# Mutating a nanobody against a glutamine amidotransferase

Our target is a glutamine amidotransferase from Alphaproteobacteria, or possibly one domain of it: MFTLTISDKPIAITNADEEEARELLMSEDFKEDLKYLESEGAPIWDGFATLNVRPATEEEKAEFEGADFDDEEDEDDDEEDGPYIMFLVDVTDPDEADED

Our starting binder is a nanobody of 126 residues: QVQLVESGGGLVQPGGSLRLSCAASGFNSKLQYGAHMGWFRQAPGQGLEAVAAIRLLPRRTYYADSVKGRFTISRDNSKNTLYLQMNSLRAEDTAVYYCAASLGFYPGYFEYYHYWGQGTLVTVSS

Computed backbone of the complex, before any changes:
Amino acid sequence: MFTLTISDKPIAITNADEEEARELLMSEDFKEDLKYLESEGAPIWDGFATLNVRPATEEEKAEFEGADFDDEEDEDDDEEDGPYIMFLVDVTDPDEADED
Amino acid sequence: QVQLVESGGGLVQPGGSLRLSCAASGFNSKLQYGAHMGWFRQAPGQGLEAVAAIRLLPRRTYYADSVKGRFTISRDNSKNTLYLQMNSLRAEDTAVYYCAASLGFYPGYFEYYHYWGQGTLVTVSS
Repeated sequence: MFTLTISDKPIAITNADEEEARELLMSEDFKEDLKYLESEGAPIWDGFATLNVRPATEEEKAEFEGADFDDEEDEDDDEEDGPYIMFLVDVTDPDEADED
Repeated sequence: QVQLVESGGGLVQPGGSLRLSCAASGFNSKLQYGAHMGWFRQAPGQGLEAVAAIRLLPRRTYYADSVKGRFTISRDNSKNTLYLQMNSLRAEDTAVYYCAASLGFYPGYFEYYHYWGQGTLVTVSS
């Protein structure tokens, strides 16, 4: 599992392999979404802070494994799960602005 | 377990409107990048056709050319319910409409749907 950090802060984790994780988490589409989506009242990424992809820590893996994704107990042999990307921070979509 | 239940189908005259609903249960409320829902349809004697899709985070909407400007996909965030507002209905819109969802990331908007409803029939006839 691999984690994206912004200025060493863990932001998102994926179960993709290293090559696919770097492609997805460093893609221009994902970067644009990081500048659009918010956490704690500000964009997740300012467009300038250092992005890094590294192996996930055991704590980050535990948080990912604790999430209630579609479990594998009903898995058919011929089906493959797509990669999951989970945010490790609270995320708000400005177009679905909160009512607080 | 994700479950999808469609409703709102029926008989309507050409030029009329219908609103389809898809109640999702077991759909994880934790925000996952790339999760998406969509509407598909199958007319008699035809293959499955993509109609509209919505990505949940960030919210993005996509439409087939055949329905653009007539149909609107939306989601009620508080009730985890997907809608399809169908206006200016035509005879060729007659089909069984299916709600579908995916929790994983996929590059396409109309591909890789793992969860499907049972369908609701829409008939557009004079």

The site mixes hydrophobic and acidic chemistry. A target strand presents Ile85 and Phe87, helices contribute Leu24, Phe30, Asp33, Tyr36 and Leu37, and the surrounding loops are rich in aspartate and glutamate.

The nanobody, numbered sequentially and not by an antibody scheme, uses all three of its binding loops. Tyr33 in CDR1 lies against the strand and a helix, Leu57 through Arg60 in CDR2 reach from that helix to a loop, and Phe105 and Tyr106 in CDR3 sit near the start of the strand. All structures here are computed, and every effect on binding is an estimate that no experiment has tested.

## N28S+L103D

Under N28S+L103D, predicted affinity for the target goes down. In the starting design, Asn28 in CDR1 only grazes target Asp68, and Leu103 in CDR3 only grazes target Tyr84. The variant cannot be placed reliably. A new carboxylate near acidic loops may be the trouble, but we cannot separate the two mutations.

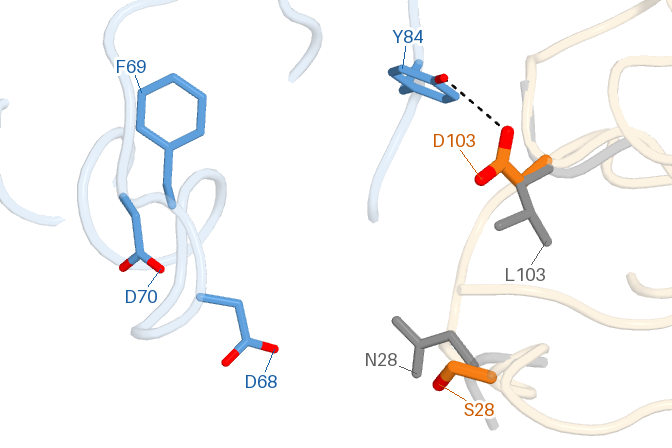
L103D and N28S near target Asp68, Phe69, Asp70 and Tyr84, with old side chains in gray, new ones in orange and target residues in blue. These views use one predicted model apiece and draw its polar contacts as dashes; the discussion ignores those that don't recur across predictions.

## F105R+H114N

The F105R+H114N variant's predicted affinity, compared with that of the running best, is about the same. In CDR3, Phe105 rests on target Leu24 and Ile85 and makes a backbone hydrogen bond with Pro83. Arg105 lies against target Gly82 instead, and Asn114 loses the histidine's faint contact with target Glu80.

The pose shifts, and binder Tyr106 leaves Gly82 to take over the contacts Phe105 had. One aromatic residue appears to stand in for another, which may explain the tie. We keep the starting design.

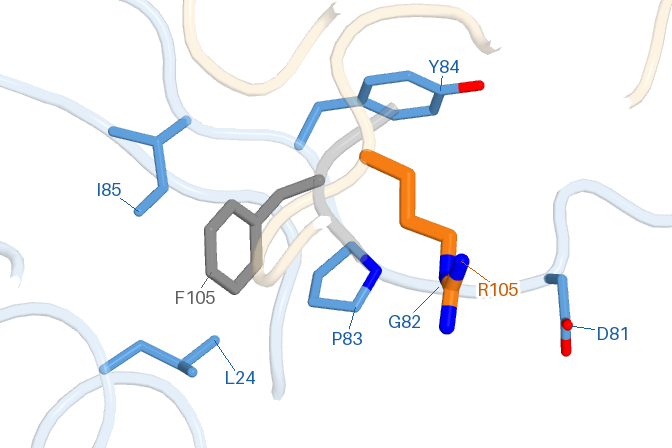
F105R with target Leu24, Gly82, Pro83 and Ile85.

## Y33F

The sequence containing Y33F is predicted to bind the target far more loosely. Binder Tyr33 nestles against target Phe30, Asp33, Ile85 and Phe87, hydrogen-bonds to Asp33, and pairs its backbone with Ile85. Phenylalanine keeps the ring and lacks only the hydroxyl, yet no dependable pose emerges. That suggests the hydrogen bond to target Asp33 matters a great deal.

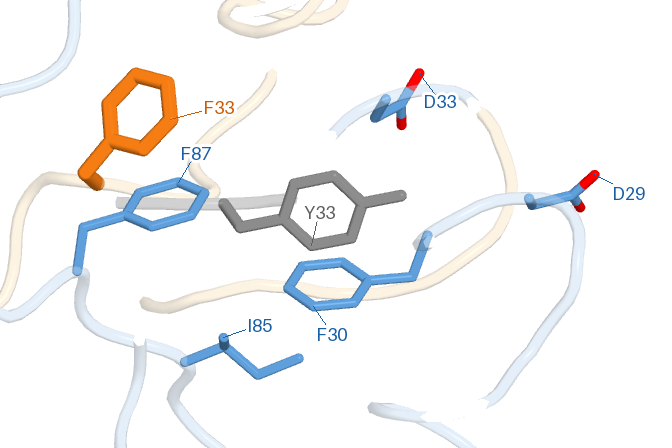
Y33F laid onto the earlier design's pose, with target Phe30, Asp33, Ile85 and Phe87.

## K30W+Y33L

Under K30W+Y33L, modelled affinity drops sharply. Lys30 in CDR1 has only a glancing contact with target Ala67, while leucine at binder position 33 gives up both ring and hydroxyl. The variant has no trustworthy pose. Losing the tyrosine is the likelier cause, though the tryptophan may contribute.

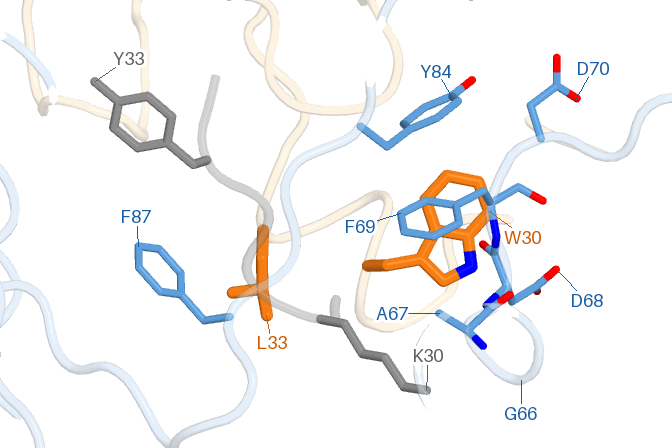
Y33L and K30W laid onto the earlier design's pose, with target Ala67, Phe69, Tyr84 and Phe87.

## N28H+Y33K

The N28H+Y33K variant's computed affinity is far lower than that of the running best. Binder Asn28 has little contact to lose, whereas lysine puts a flexible, charged chain where Tyr33 met hydrophobic target side chains. That mismatch is plausible, but the placement is uncertain and both mutations come together.

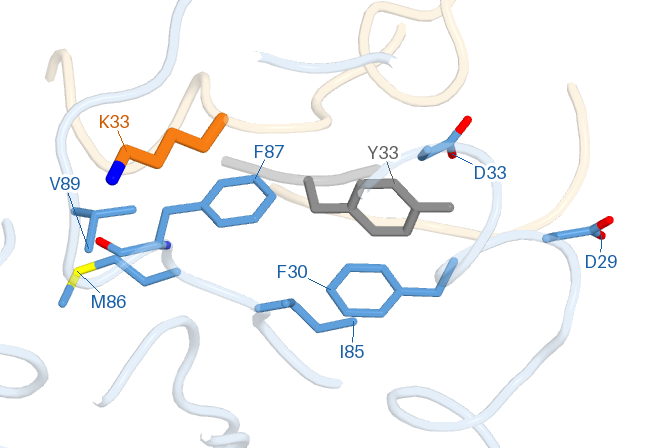
Y33K laid onto the earlier design's pose, with target Phe30, Asp33, Ile85 and Phe87.

## L31W+Y33F

The sequence containing L31W+Y33F is expected to bind much more loosely. Leu31 in CDR1 has no stable target contact, and without a reliable pose we cannot assign one to Trp31. Y33F alone already brings a large loss, and the extra ring does not rescue it.

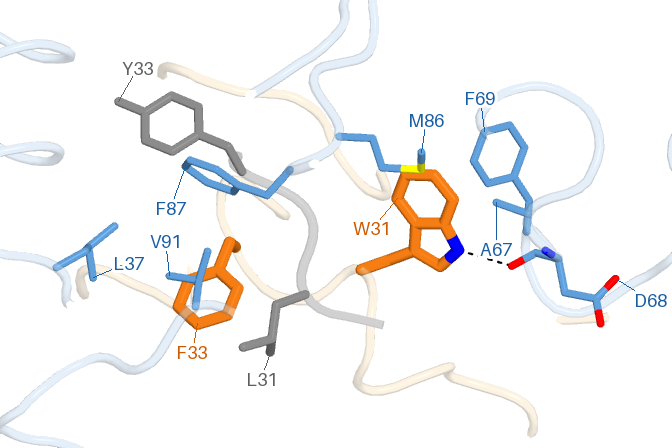
Y33F and L31W with target Leu37, Phe69, Met86, Phe87 and Val91.

## Q32R+Y33V

Under Q32R+Y33V, predicted affinity falls steeply. Gln32 in CDR1 brushes target Tyr84 and Ile85; the variant finds no convincing position. Valine can neither span the tyrosine's space nor offer its hydroxyl. That could account for the loss, so we learn little about the arginine.

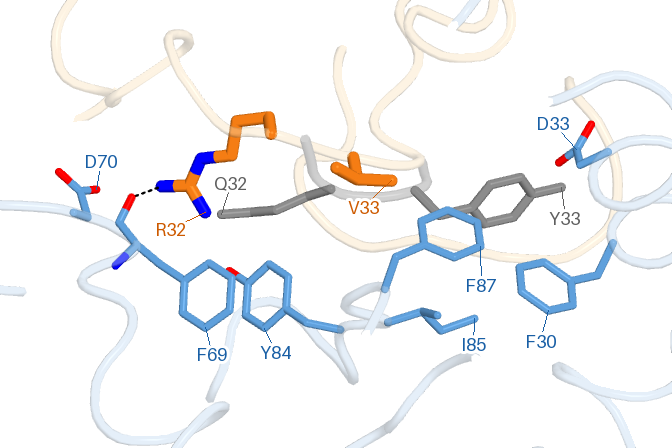
Y33V and Q32R with target Phe30, Asp33, Tyr84, Ile85 and Phe87.

## P58Y

The P58Y variant's modelled affinity is lower than that of the running best. Pro58 in CDR2 fits against target Asp33, Tyr36 and Leu37. Tyrosine keeps Leu37 but reaches toward Phe87, Val91 and Asp93, and the pose shifts.

Its neighbour, binder Leu57, loses its hold on target Leu37, Phe87 and Val91. The large ring seems to displace that leucine, and new contacts from binder Lys30, Gln32 and Leu103 do not make up the difference.

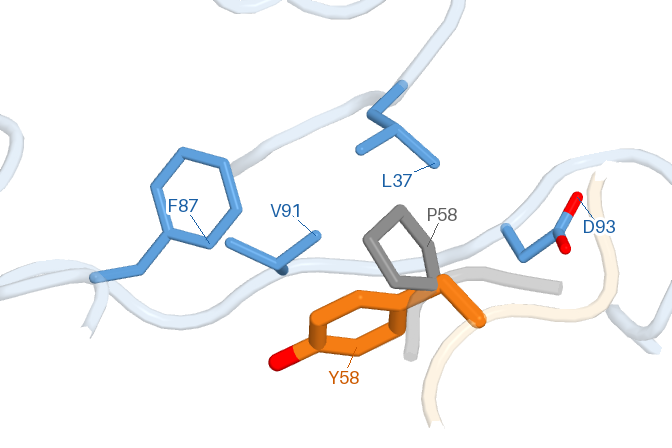
P58Y with the old binder laid onto the new pose, beside target Leu37, Phe87, Val91 and Asp93.

## Y33I

The sequence containing Y33I is predicted to bind far more weakly. Isoleucine is hydrophobic, as are target Phe30, Ile85 and Phe87 around the original tyrosine, but no credible complex results. Hydrophobicity alone is apparently not enough here.

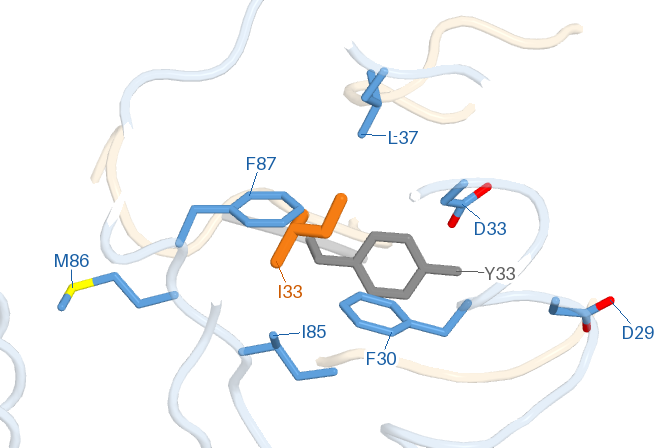
Y33I with target Phe30, Asp33, Ile85 and Phe87.

## Y33K

Under Y33K alone, computed affinity goes far down. In principle, lysine could form a salt bridge with target Asp33, the tyrosine's hydrogen-bond partner. Yet the binder's placement is unresolved, suggesting that opposite charge cannot replace a ring carrying a hydroxyl.

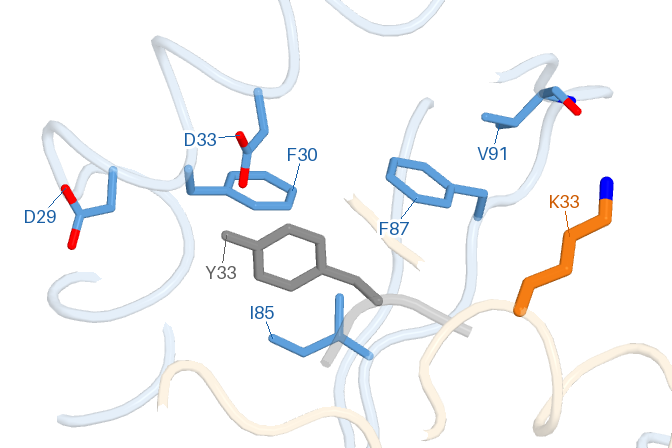
Y33K laid onto the earlier design's pose, with target Asp29, Phe30, Asp33, Ile85 and Phe87.

## L57F

The L57F variant's expected affinity is lower than that of the running best. Leu57 in CDR2 sits among target Leu37, Phe87 and Val91. Phenylalanine keeps Leu37 and Val91 but trades Phe87 for Thr92 and Asp93.

The pose shifts, and binder Arg59 loses its backbone hydrogen bond to target Asp93, although binder Leu31 and His114 pick up contacts. We can infer that the patch accommodates leucine's shape better than a broad ring.

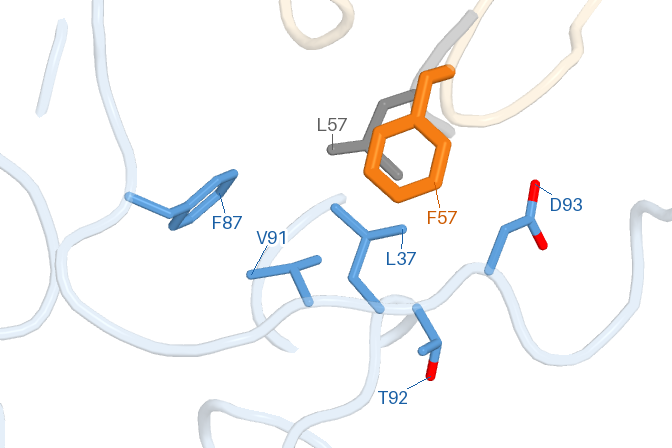
L57F with target Leu37, Phe87, Val91, Thr92 and Asp93.

## L57R

The sequence containing L57R is modelled to bind far more loosely. Arginine brings a charge to a position facing those same hydrophobic target residues, and no reliable pose remains. However acidic the target is overall, this spot seems to call for a nonpolar side chain.

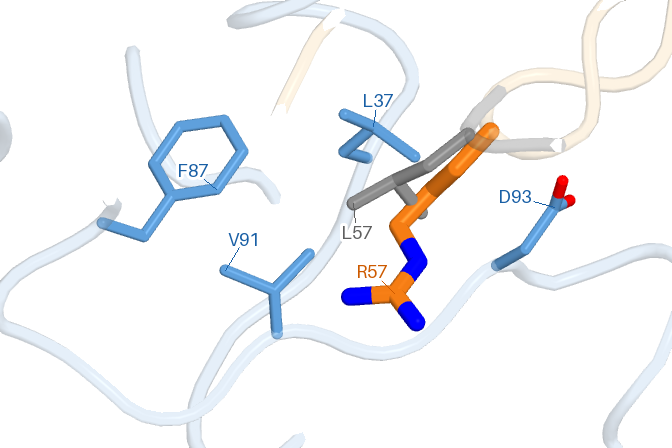
L57R with target Leu37, Phe87, Val91 and Asp93.

## Y33I+G104W

Under Y33I+G104W, predicted affinity drops a long way. Gly104 in CDR3 lightly touches target Pro83 and Tyr84, and the variant's pose is too uncertain to show what tryptophan does there. Since Y33I is very costly by itself, we can say only that G104W does not repair the damage.

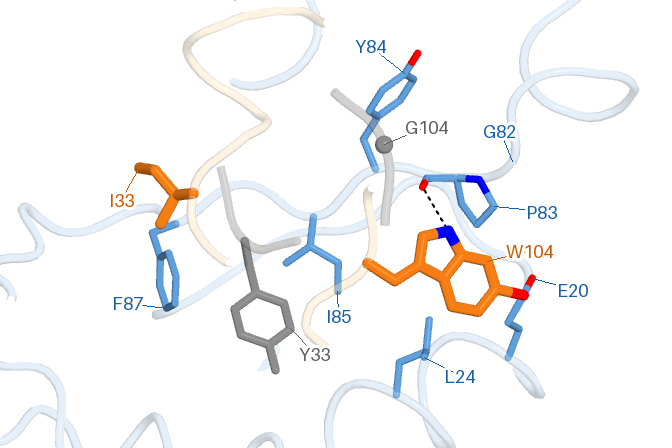
Y33I and G104W with target Leu24, Pro83, Tyr84, Ile85 and Phe87.

## Q32L

The Q32L variant's predicted affinity is far higher than that of the running best. Where glutamine only skimmed target Tyr84 and Ile85, leucine settles against Phe69 and Met86. Its CDR1 neighbours engage too: Asn28 meets target Phe69, and Leu31 both rests on target Phe87 and pairs backbones with it.

A reasonable reading is that leucine covers a hydrophobic patch poorly served by a polar amide, seating the loop along the target strand. We carry Q32L forward as the running best.

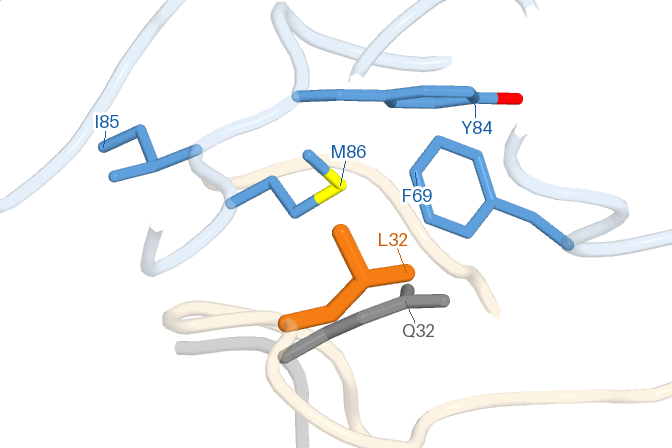
Q32L with target Phe69, Tyr84, Ile85 and Met86.

## Y112D

The sequence containing Y112D, on top of Q32L, is expected to bind more loosely. Tyr112 in CDR3 lies against target Glu80 and hydrogen-bonds to its backbone; aspartate makes no lasting contact. Binder Arg60 also loses its salt bridge with target Asp33, and binder Asn28 and Leu103 come away from target Phe69 and Asp70. Repulsion from the acidic loop is a plausible cause.

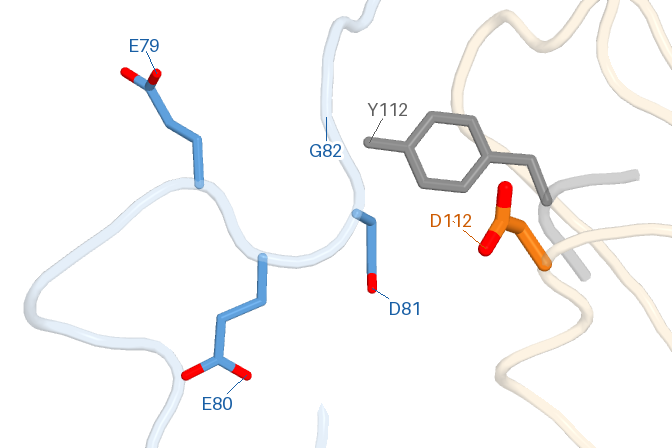
Y112D with target Glu79, Glu80, Asp81 and Gly82.

## Y112R

Under Y112R, computed affinity holds about steady. Arginine also gives up the contacts with target Glu80, while binder Asn28 gains one with target Asp68. So the tyrosine seems replaceable, and the aspartate's penalty more likely reflects its charge. The running best still carries Q32L alone.

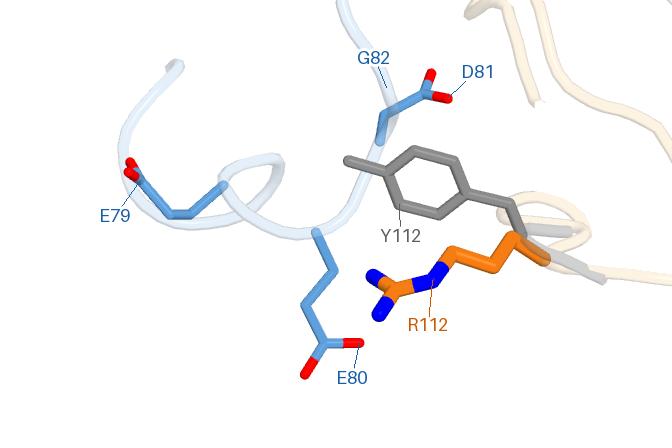
Y112R with target Glu79, Glu80, Asp81 and Gly82.

## P58D

The P58D variant's modelled affinity is lower than that of the running best. Proline's fit against target Asp33, Tyr36 and Leu37 gives way to a marginal contact with Asp93. Binder Leu31 gains target Asp90, but binder Asn28 leaves Phe69 and Arg59 loses its hydrogen bond to Asp93. Taken with P58Y, this suggests that compact, rigid proline suits the surface.

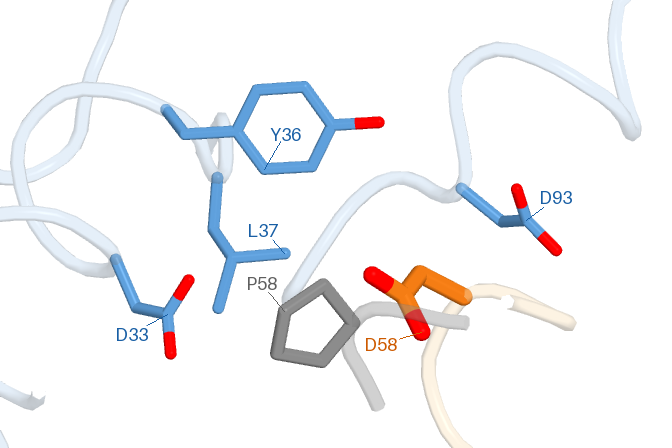
P58D with target Asp33, Tyr36, Leu37 and Asp93.

## L31Y+L103Q

The sequence containing L31Y+L103Q is predicted to bind more tightly. In CDR1, Tyr31 keeps leucine's backbone pairing with target Phe87 and its contact with Val91. It no longer packs against Phe87, but now lies on Asp90 and hydrogen-bonds to it.

In CDR3, Gln103 retains leucine's contacts with target Phe69 and Tyr84, drops Asp70, and hydrogen-bonds through its backbone to Asp81. Binder His114 also gains contact with target Glu80. The new bonds to acidic residues may explain the gain, though neither mutation can take the credit alone. Both join Q32L in the running best.

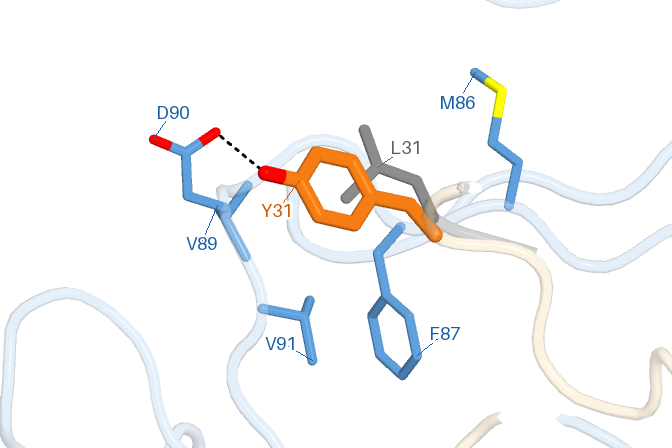
L31Y with target Met86, Phe87, Asp90 and Val91.

## L32N+F105Y

Under L32N+F105Y, predicted affinity goes down. Binder Tyr105 preserves phenylalanine's contacts with target Leu24, Ile85 and Pro83. Asn32, however, exchanges leucine's packing against target Phe69 and Met86 for hydrogen bonds with the backbone of Ile85 and Phe87.

Binder Tyr31 loses its hydrogen bonds to target Phe87 and Asp90 and meets Phe64 and Tyr84, while binder Lys30 reaches Met86. This rearrangement points to L32N as the likelier cause, without isolating it. We keep neither mutation.

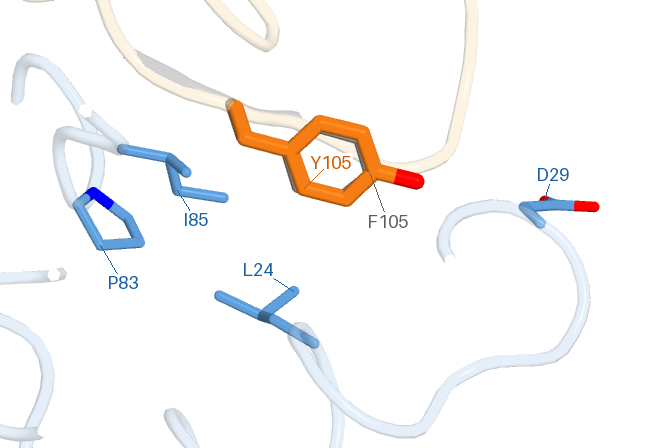
F105Y with target Leu24, Asp29, Pro83 and Ile85.

## L31Y+Q32L+L103Q together

The best design overall carries L31Y+Q32L+L103Q. It is predicted to bind far better than the start, and its interface is modelled with confidence.

Here is its sequence: QVQLVESGGGLVQPGGSLRLSCAASGFNSKYLYGAHMGWFRQAPGQGLEAVAAIRLLPRRTYYADSVKGRFTISRDNSKNTLYLQMNSLRAEDTAVYYCAASQGFYPGYFEYYHYWGQGTLVTVSS

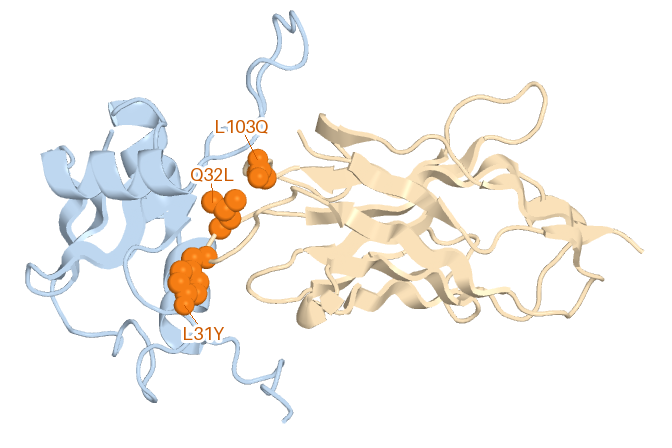
The whole final complex, with the target in pale blue, the binder in pale orange and the side chains of L31Y+Q32L+L103Q as orange spheres.

So what does this target want from a binder? The predictions favor a CDR1 that pairs its backbone with the target strand. They favor tyrosine at binder position 33, with a ring for the hydrophobic surface and a hydroxyl for target Asp33, and leucine at 32 to cover target Phe69 and Met86. Binder Tyr31 and Gln103 are favored as a pair, with hydrogen bonds to target Asp90 and Asp81.

In CDR2, they favor modest nonpolar side chains, Leu57 and Pro58. In CDR3, an aromatic residue against target Leu24 and Ile85 appears useful, whether from position 105 or 106, while position 112 tolerates arginine.

They argue against replacing binder Tyr33, even with phenylalanine, against larger rings or the charges tried at 57 and 58, and against aspartate facing the acidic loops, at 112 and possibly 103. No variant that adds positive charge improves predicted binding, so the favored approach is to match each side chain to the patch it actually touches.